Client: A tyrosine on one helix of my target, a DUF1828 domain-containing protein from Catenibacterium, faces this nanobody. What surrounds it?

Target: MLNYQKLLMPYKNFKGEHMIVYAFVHNRSYKLSDQASTITNLIDTYQLDADKKEKISAICYMHDARIRQNEIVMNIDDDELYIKLNEFGKMLVEIENIFTQESAYSQ

Starting nanobody: QLQLVESGGGLVQAGGSMRLSCAASRNVDFSVDGWHRQAPGKQRELVAKINDGTLNYADSVKGRFTISRDNTKNTVYLQMNSLKVEDTAVYYCAAVPRKTPTLYWGQGTQVTVSS

The predicted pose of the binder on its target:
């Protein structure tokens, strides 16, 4: 049985819903995952072109996160959970801002 | 157009040392600098990263490799000591400018460690 916690974040997505992050526990480490909800929700409303893919990749790189099949994940050690969980949520907001604030990134 | 250019790769004997350099074509304030490597038949993996002053290393290179930045030369270095055959790979630098979040990659430099 997989051990995970479903965490309701203090951040709302662009649809006004609380962001949900999943923390999968393996001994003394965690995998944080959005279960692909961030990118999936965005492409329902916006176009995902190559420029936006590159910007998402850069933001993930800045936060030590990875993308696989639209899932955004971060592997962390057990003593970093609170700090990294907050960082993960802020990263998802930054990713959404690429789409909702396109003029700010087009320069 | 921003370009990252790696140098310093080559052939080295196990136990030896080598320093890789990654020079940016323009003077840019980077928020993140990193070194990655890809061995034959394997996926590209992180080796070392500077993220706003915080240093991160892969477990396999801790204590042997050091990432550093010389802002006066706009260059990022990877000092590799106590090299092992397992360190053989193409090494790529990567960087993200602070003002424009775009991930740039260098073209790669081959490091070959012989026993």
């Amino acid at each position: 049985m997989l051990n995970y916690q479903k965490l309701l974040m203090p951040y709302k997505n662009f649809k006004g819903e609380h962001m949900i992050v999943y923390a999968f526990v393996h001994n003394r480490s965690y995998k944080l995952s959005d279960q692909a909800s961030t990118i999936t929700n965005l492409i329902d409303t916006y176009q995902l072109d190559a420029d936006k893919k590159e910007k998402i990749s850069a933001i993930c790189y800045m936060h030590d996160a990875r993308i696989r099949q639209n899932e955004i994940v971060m592997n962390i050690d057990d003593d970093e959970l609170y700090i990294k969980l907050n960082e993960f949520g802020k990263m998802l907001v930054e990713i959404e801002n690429i789409f909702t604030q396109e003029s700010a990134y087009s320069q | 157009q921003l370009q990252l250019v790696e140098s310093g790769g080559g052939l080295v004997q196990a136990g030896g040392s080598m320093r890789l350099s990654c020079a940016a074509s323009r003077n840019v304030d980077f928020s993140v600098d990193g070194w990655h490597r890809q061995a034959p038949g394997k996926q590209r993996e992180l080796v070392a990263k500077i993220n706003d002053g915080t240093l991160n290393y892969a477990d396999s290179v801790k204590g042997r490799f050091t990432i550093s930045r010389d802002n006066t030369k706009n260059t990022v270095y990877l000092q590799m000591n106590s090299l092992k055959v397992e360190d053989t790979a193409v090494y790529y630098c990567a960087a993200v400018p602070r003002k424009t979040p775009t991930l740039y990659w260098g073209q790669g430099t081959q490091v070959t460690v012989s026993s």

Consultant: Every structure and outcome here is computed, not measured. Numbering sequentially along each chain, that tyrosine is target Y61. Binder V32, H36, K49, A94, V96 and L103 lie against it, with H36 also making a hydrogen bond. Binder K49 forms a salt bridge with target D64, and binder N51 hydrogen-bonds to the backbone of target M62. This design is our first incumbent, meaning the best so far.

Client: Give me a call on the binder mutation G34K: keep, cut, or indifferent?

Consultant: Cut; predicted binding worsens greatly. G34, in CDR1, only grazes target Y61, and with lysine there the binder has no reliable placement. A long, charged side chain probably lacks room beside the ring.

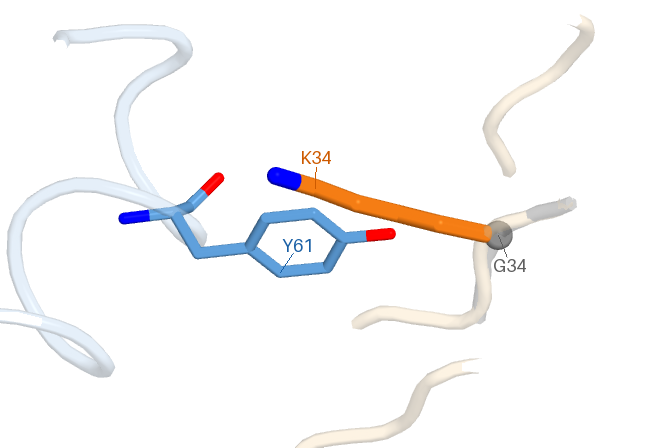
G34K laid onto the earlier pose near target Y61, with the old side chain gray, the new one orange and target residues blue. Dashes in these pictures mark polar contacts in a single prediction; the text goes by what most predictions agree on, which may be fewer bonds.

Client: True or false: with L103Y, the binder no longer binds as well as the incumbent.

Consultant: True, it is predicted to bind far less well. L103, in CDR3, rests on target A58 and Y61. The variant yields no trustworthy complex, perhaps because a rigid, hydroxyl-tipped ring cannot fit against the helix as leucine does.

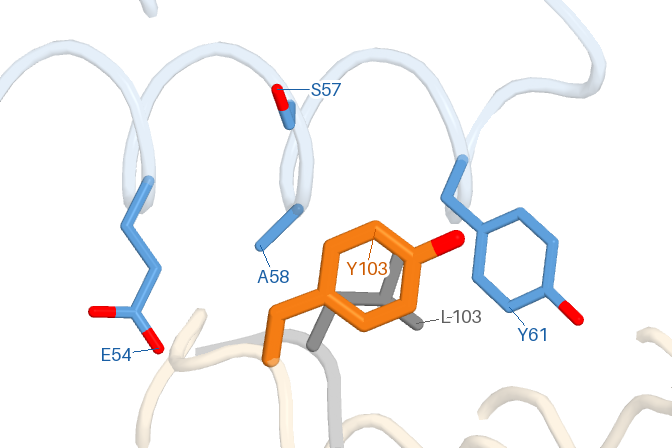
L103Y beside target E54, S57, A58 and Y61.

Client: Would you expect A94L/P101Y to loosen the binder's hold?

Consultant: Yes, the modelled hold loosens. In the incumbent's CDR3, A94 touches target Y61 and P101 touches target Y105. Both mutations add bulk, so crowding is plausible, but the variant's position is too uncertain to blame either.

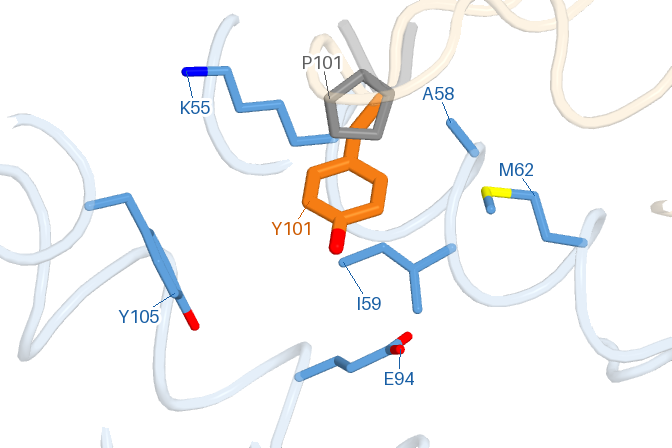
P101Y among target K55, A58, I59, M62, E94 and Y105.

Client: Would V32I/L55P be considered an affinity-maturing change?

Consultant: No, it erodes predicted affinity. V32, in CDR1, lies against target Y61 and M62, while binder L55, in CDR2, makes no lasting contact. No dependable pose emerges. Isoleucine may fit poorly, or proline may distort the CDR2 backbone.

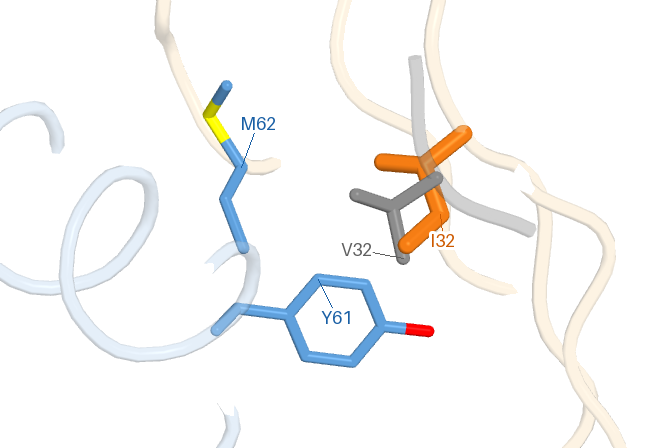
V32I next to target Y61 and M62.

Client: Were the binder to carry S31R/V32F, how would it fare against the incumbent?

Consultant: Better, by prediction, and it becomes the incumbent. S31 only brushes target M62, whereas R31 lies along it, hydrogen-bonds to target H63 and forms a salt bridge with target E94. F32 meets target Y61 and M62 as valine does, but offers a broad aromatic face. The binder also shifts: its K49 trades a backbone hydrogen bond with target Y61 for one with M62, its P101 meets target K55, and its W105 meets Y61. Either mutation could drive the gain.

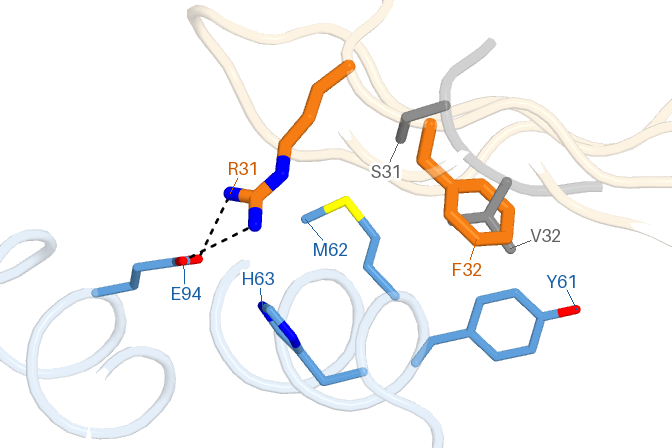
S31R/V32F with target Y61, M62, H63 and E94.

Client: Keep, cut, or indifferent on R31Y/P101E?

Consultant: Cut; computed binding falls steeply, leaving no credible pose. Tyrosine cannot reproduce arginine's salt bridge to target E94. Glutamate might seem suited to target K55, but its charge may be unwelcome beside the nonpolar residues nearby.

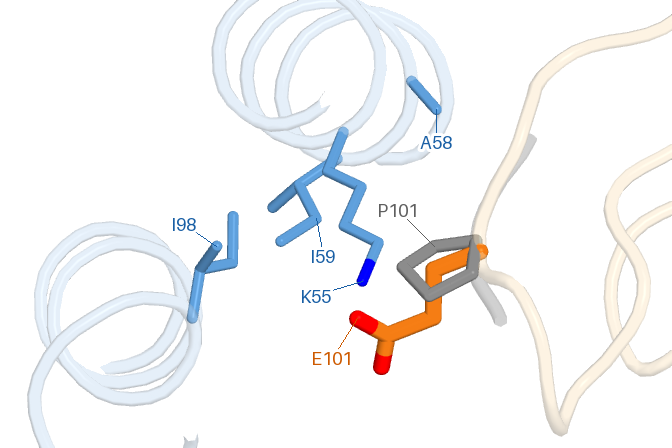
P101E near target K55, A58, I59 and I98.

Client: True or false: R31T/N51M binds less well than the incumbent.

Consultant: True, its predicted binding is weaker. T31 still touches target M62 but loses the links to H63 and E94. In CDR2, M51 exchanges asparagine's hydrogen bond to the target backbone for packing against M62 and H63. The lost polar contacts may outweigh that packing.

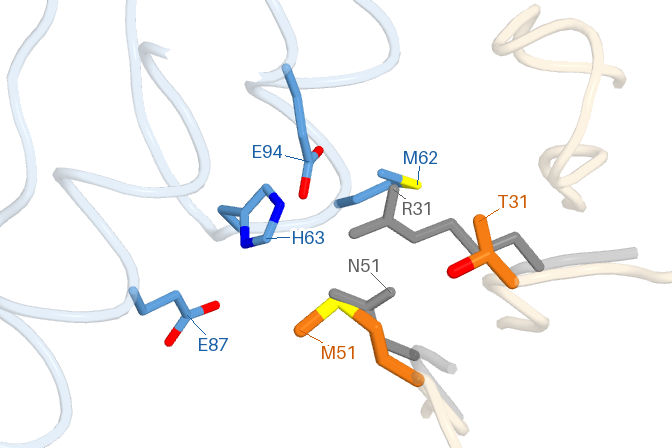
R31T/N51M with target M62, H63, E87 and E94.

Client: Would you expect F32K/L103I to loosen the hold?

Consultant: Yes, the predicted hold loosens greatly, and the binder finds no settled position. F32 and L103 both touch target Y61. Lysine brings charge to a nonpolar contact, and isoleucine branches closer to the backbone than leucine; either could spoil the fit.

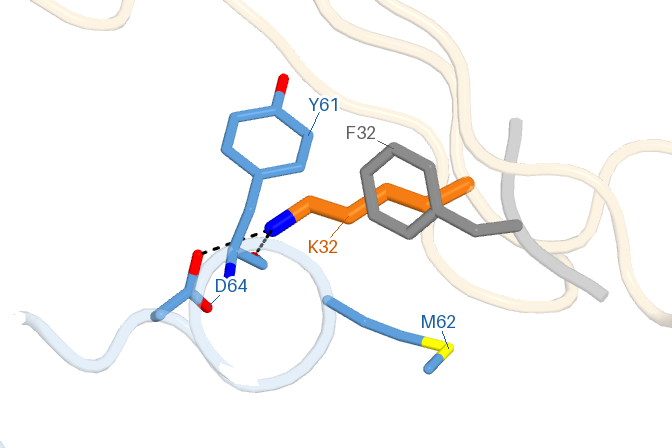
F32K beside target Y61, M62 and D64.

Client: Does P101L count as affinity maturation?

Consultant: Yes, predicted affinity improves, and the mutation is carried forward. Proline touches only target K55, while leucine also reaches target I59 and Y105. Nearby, binder K99 gains a backbone-to-backbone hydrogen bond with target S106. Leucine probably covers more nonpolar surface, and removing proline may let CDR3 adjust.

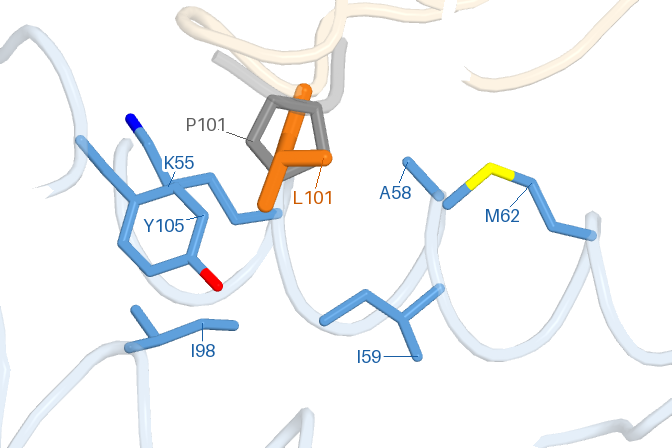
P101L among target K55, A58, I59, M62, I98 and Y105.

Client: How would a binder carrying L101K fare relative to that incumbent?

Consultant: Far worse, in the prediction. Leucine's contacts with target K55, I59 and Y105 give way to an unresolved complex. Lysine has the length, but its positive charge probably repels K55 and is costly to bury against I59.

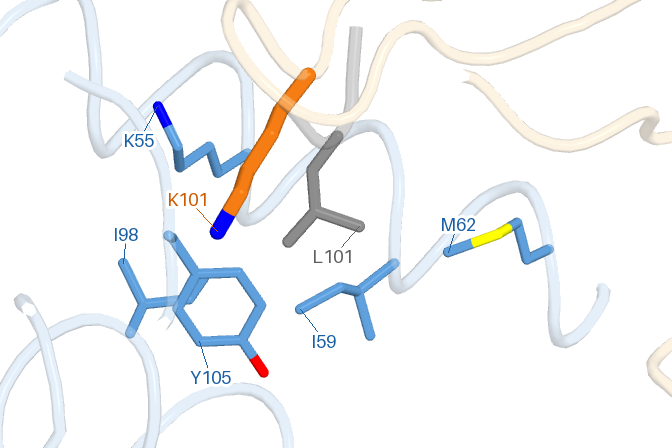
L101K laid onto the earlier pose, with target K55, I59, M62, I98 and Y105.

Client: Your call on F32I: keep, cut, or indifferent?

Consultant: Cut; modelled binding worsens sharply. Phenylalanine spans target Y61 and M62, while isoleucine gives no convincing arrangement. Since this mutation comes alone, it suggests that hydrophobicity is not enough here and that the flat ring's shape matters.

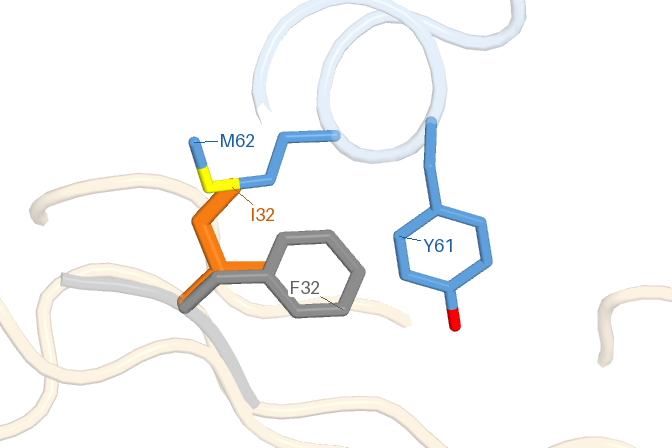
F32I laid onto the earlier pose beside target Y61 and M62.

Client: True or false: with R31P/F32Y, the binder falls short of the incumbent.

Consultant: True, it is expected to bind much less well. Both new residues touch target M62, but P31 loses the bonds to target H63 and E94, and Y32 loses target Y61. Binder K99's backbone hydrogen bond also goes. Binder V96 gains contact with target A58, apparently too little to compensate.

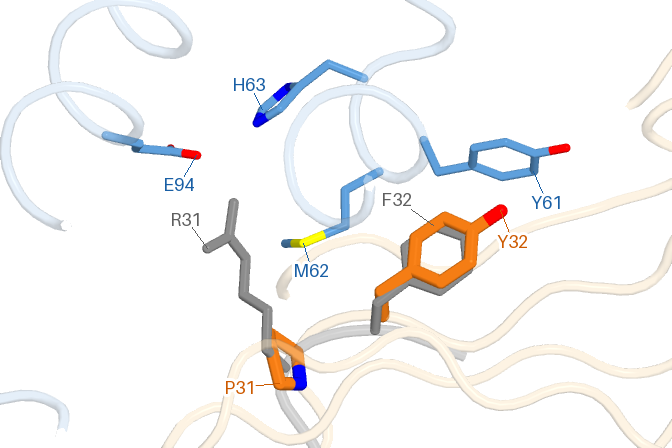
R31P/F32Y with target Y61, M62, H63 and E94.

Client: Should I expect F32Y/N51Q to loosen the grip?

Consultant: Yes, the computed grip is far looser. Y32 again keeps target M62 but loses Y61. Q51 touches M62 and hydrogen-bonds to target H63 instead of the M62 backbone, while binder R31 and K99 lose their hydrogen bonds to target H63 and S106. The longer amide may compete with arginine for H63.

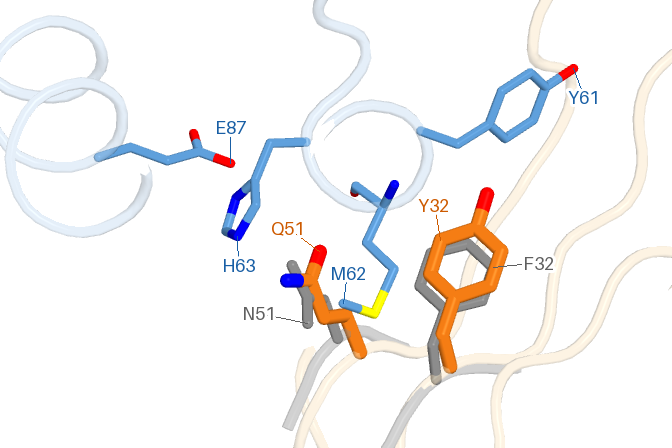
F32Y/N51Q with target Y61, M62, H63 and E87.

Client: Would N51L/T102K be an affinity-maturing change?

Consultant: Yes, it raises predicted affinity and becomes the incumbent. L51 gives up the hydrogen bond to the target backbone and nestles against M62 and H63. In CDR3, T102 has no stable contact, whereas K102 lies against target E54; their charges are complementary, though no salt bridge appears. The new packing seems to outweigh losing binder R31's bond to H63, K99's backbone bond and L101's contact with target Y105. Neither mutation can take sole credit.

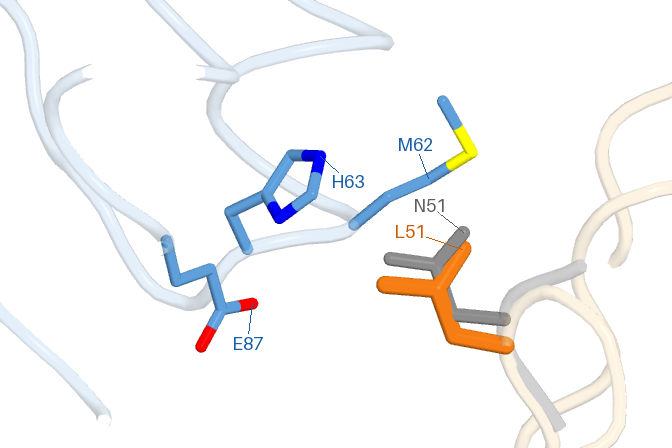
N51L beside target M62, H63 and E87.

Client: Were the binder to carry N56K, how would it compare?

Consultant: On par, by prediction, so the incumbent stays. N56, in CDR2, has no consistent target partner. Lysine forms a salt bridge with target D64 but also approaches target K84, so attraction and repulsion may cancel.

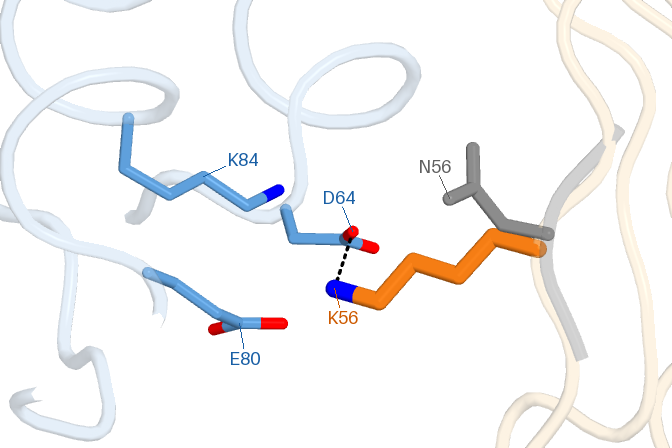
N56K near target D64, E80 and K84.

Client: Give me a call on K49Y: keep, cut, or indifferent?

Consultant: Cut; predicted binding drops heavily. K49, in CDR2, hydrogen-bonds to the backbone of target M62 and pairs with target D64. Tyrosine does neither and merely skims that region. Binder L46 and A94 gain contacts while H36 stops packing against target Y61. Lysine's charged tip appears to be an anchor that those new contacts cannot replace.

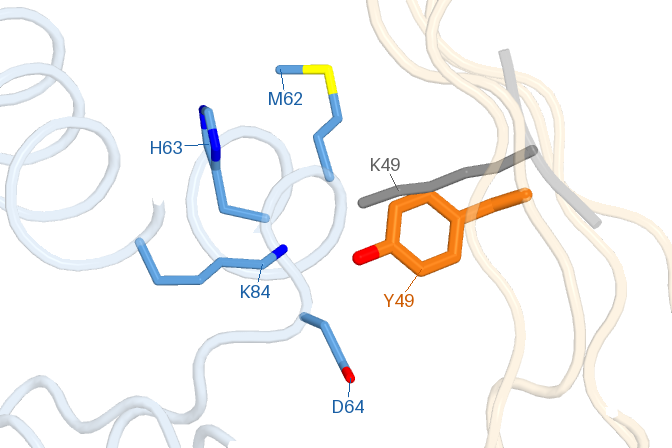
K49Y with target M62, H63, D64 and K84.

Client: True or false: L101Y/K102R no longer binds as well as the incumbent.

Consultant: True, it is predicted to bind less well. Y101 keeps target K55 and I59, adds M62 and hydrogen-bonds to E94. Where K102 simply touches target E54, R102 forms salt bridges with target D51 and E54. The contacts look richer and do not explain the decline.

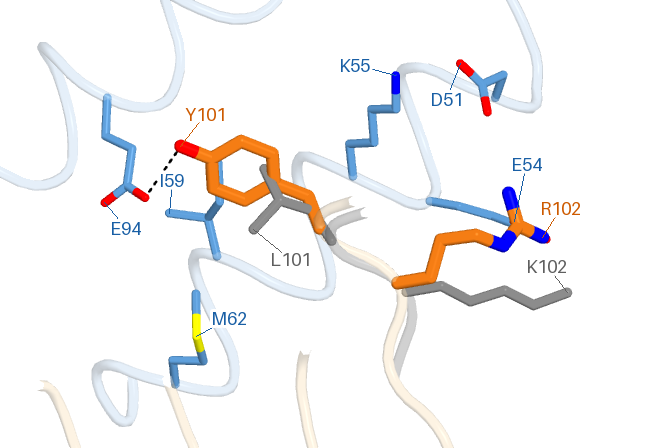
L101Y/K102R with target D51, E54, K55, I59, M62 and E94.

Client: Would you expect L51H/V96M to loosen the hold?

Consultant: Yes, the modelled hold weakens greatly, with no well-defined pose. Binder L51 and V96 both touch target M62, and L51 also touches H63. Histidine is more polar than leucine, and methionine is longer than valine, so either might disturb the packing around M62.

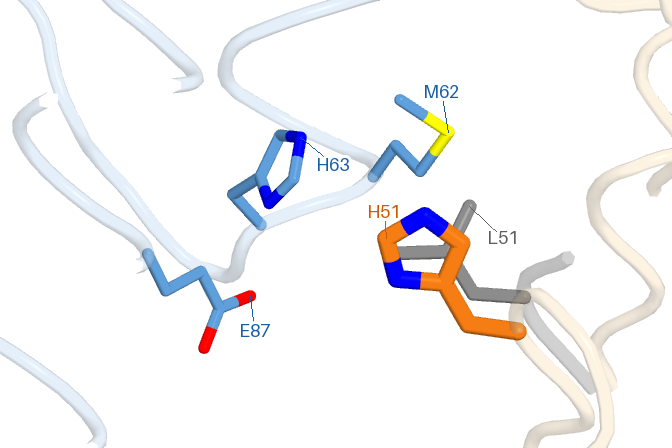
L51H beside target M62, H63 and E87.

Client: Would F32Y/L51F mature affinity?

Consultant: No, predicted affinity stays about flat, and the incumbent remains. F51 keeps leucine's contacts with target M62 and H63. Y32 loses target Y61, while binder V96 gains target A58. Tyrosine at 32 is therefore tolerable in this pairing: either F51 compensates, or the earlier Y32 variants suffer mainly from their other mutations.

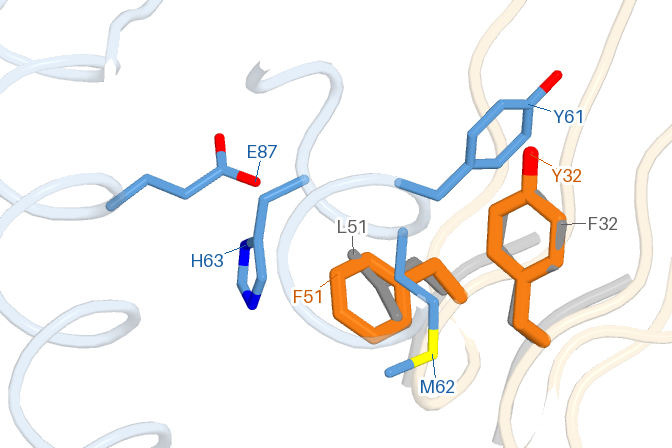
F32Y/L51F with target Y61, M62, H63 and E87.

Client: Which design ranks best overall?

Consultant: The one carrying S31R/V32F/N51L/P101L/T102K. It is predicted to bind far better than the start, with a confidently modelled interface.

Final nanobody: QLQLVESGGGLVQAGGSMRLSCAASRNVDFRFDGWHRQAPGKQRELVAKILDGTLNYADSVKGRFTISRDNTKNTVYLQMNSLKVEDTAVYYCAAVPRKTLKLYWGQGTQVTVSS

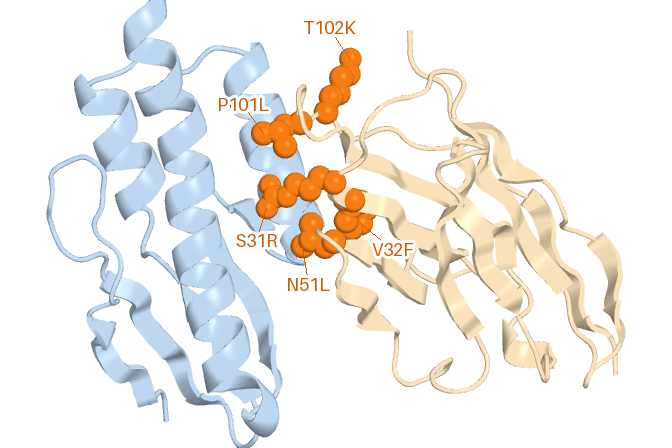
The whole final complex, with the target pale blue, the binder pale orange and side chains that differ from the start as orange spheres.

Client: So what does this target want from a binder?

Consultant: The predictions favor close packing around target Y61 and M62. Binder H36, L103 and W105 surround the tyrosine, V96 meets the methionine, and a phenylalanine at 32 spans both. At binder 101 they favor leucine against target K55 and I59. At binder 51, leucine or phenylalanine can cover target M62 and H63, though each appears only alongside another mutation.

Around that core they favor well-placed positive side chains: binder K49 for target D64 and the M62 backbone, and, on evidence from paired mutations, binder R31 for target E94 and binder K102 beside target E54.

They disfavor lysine at binder 34 or 101, isoleucine at 32, and tyrosine at 49 or 103. Extra salt bridges alone do not assure better predicted binding, so each new charge should be weighed against its neighbors.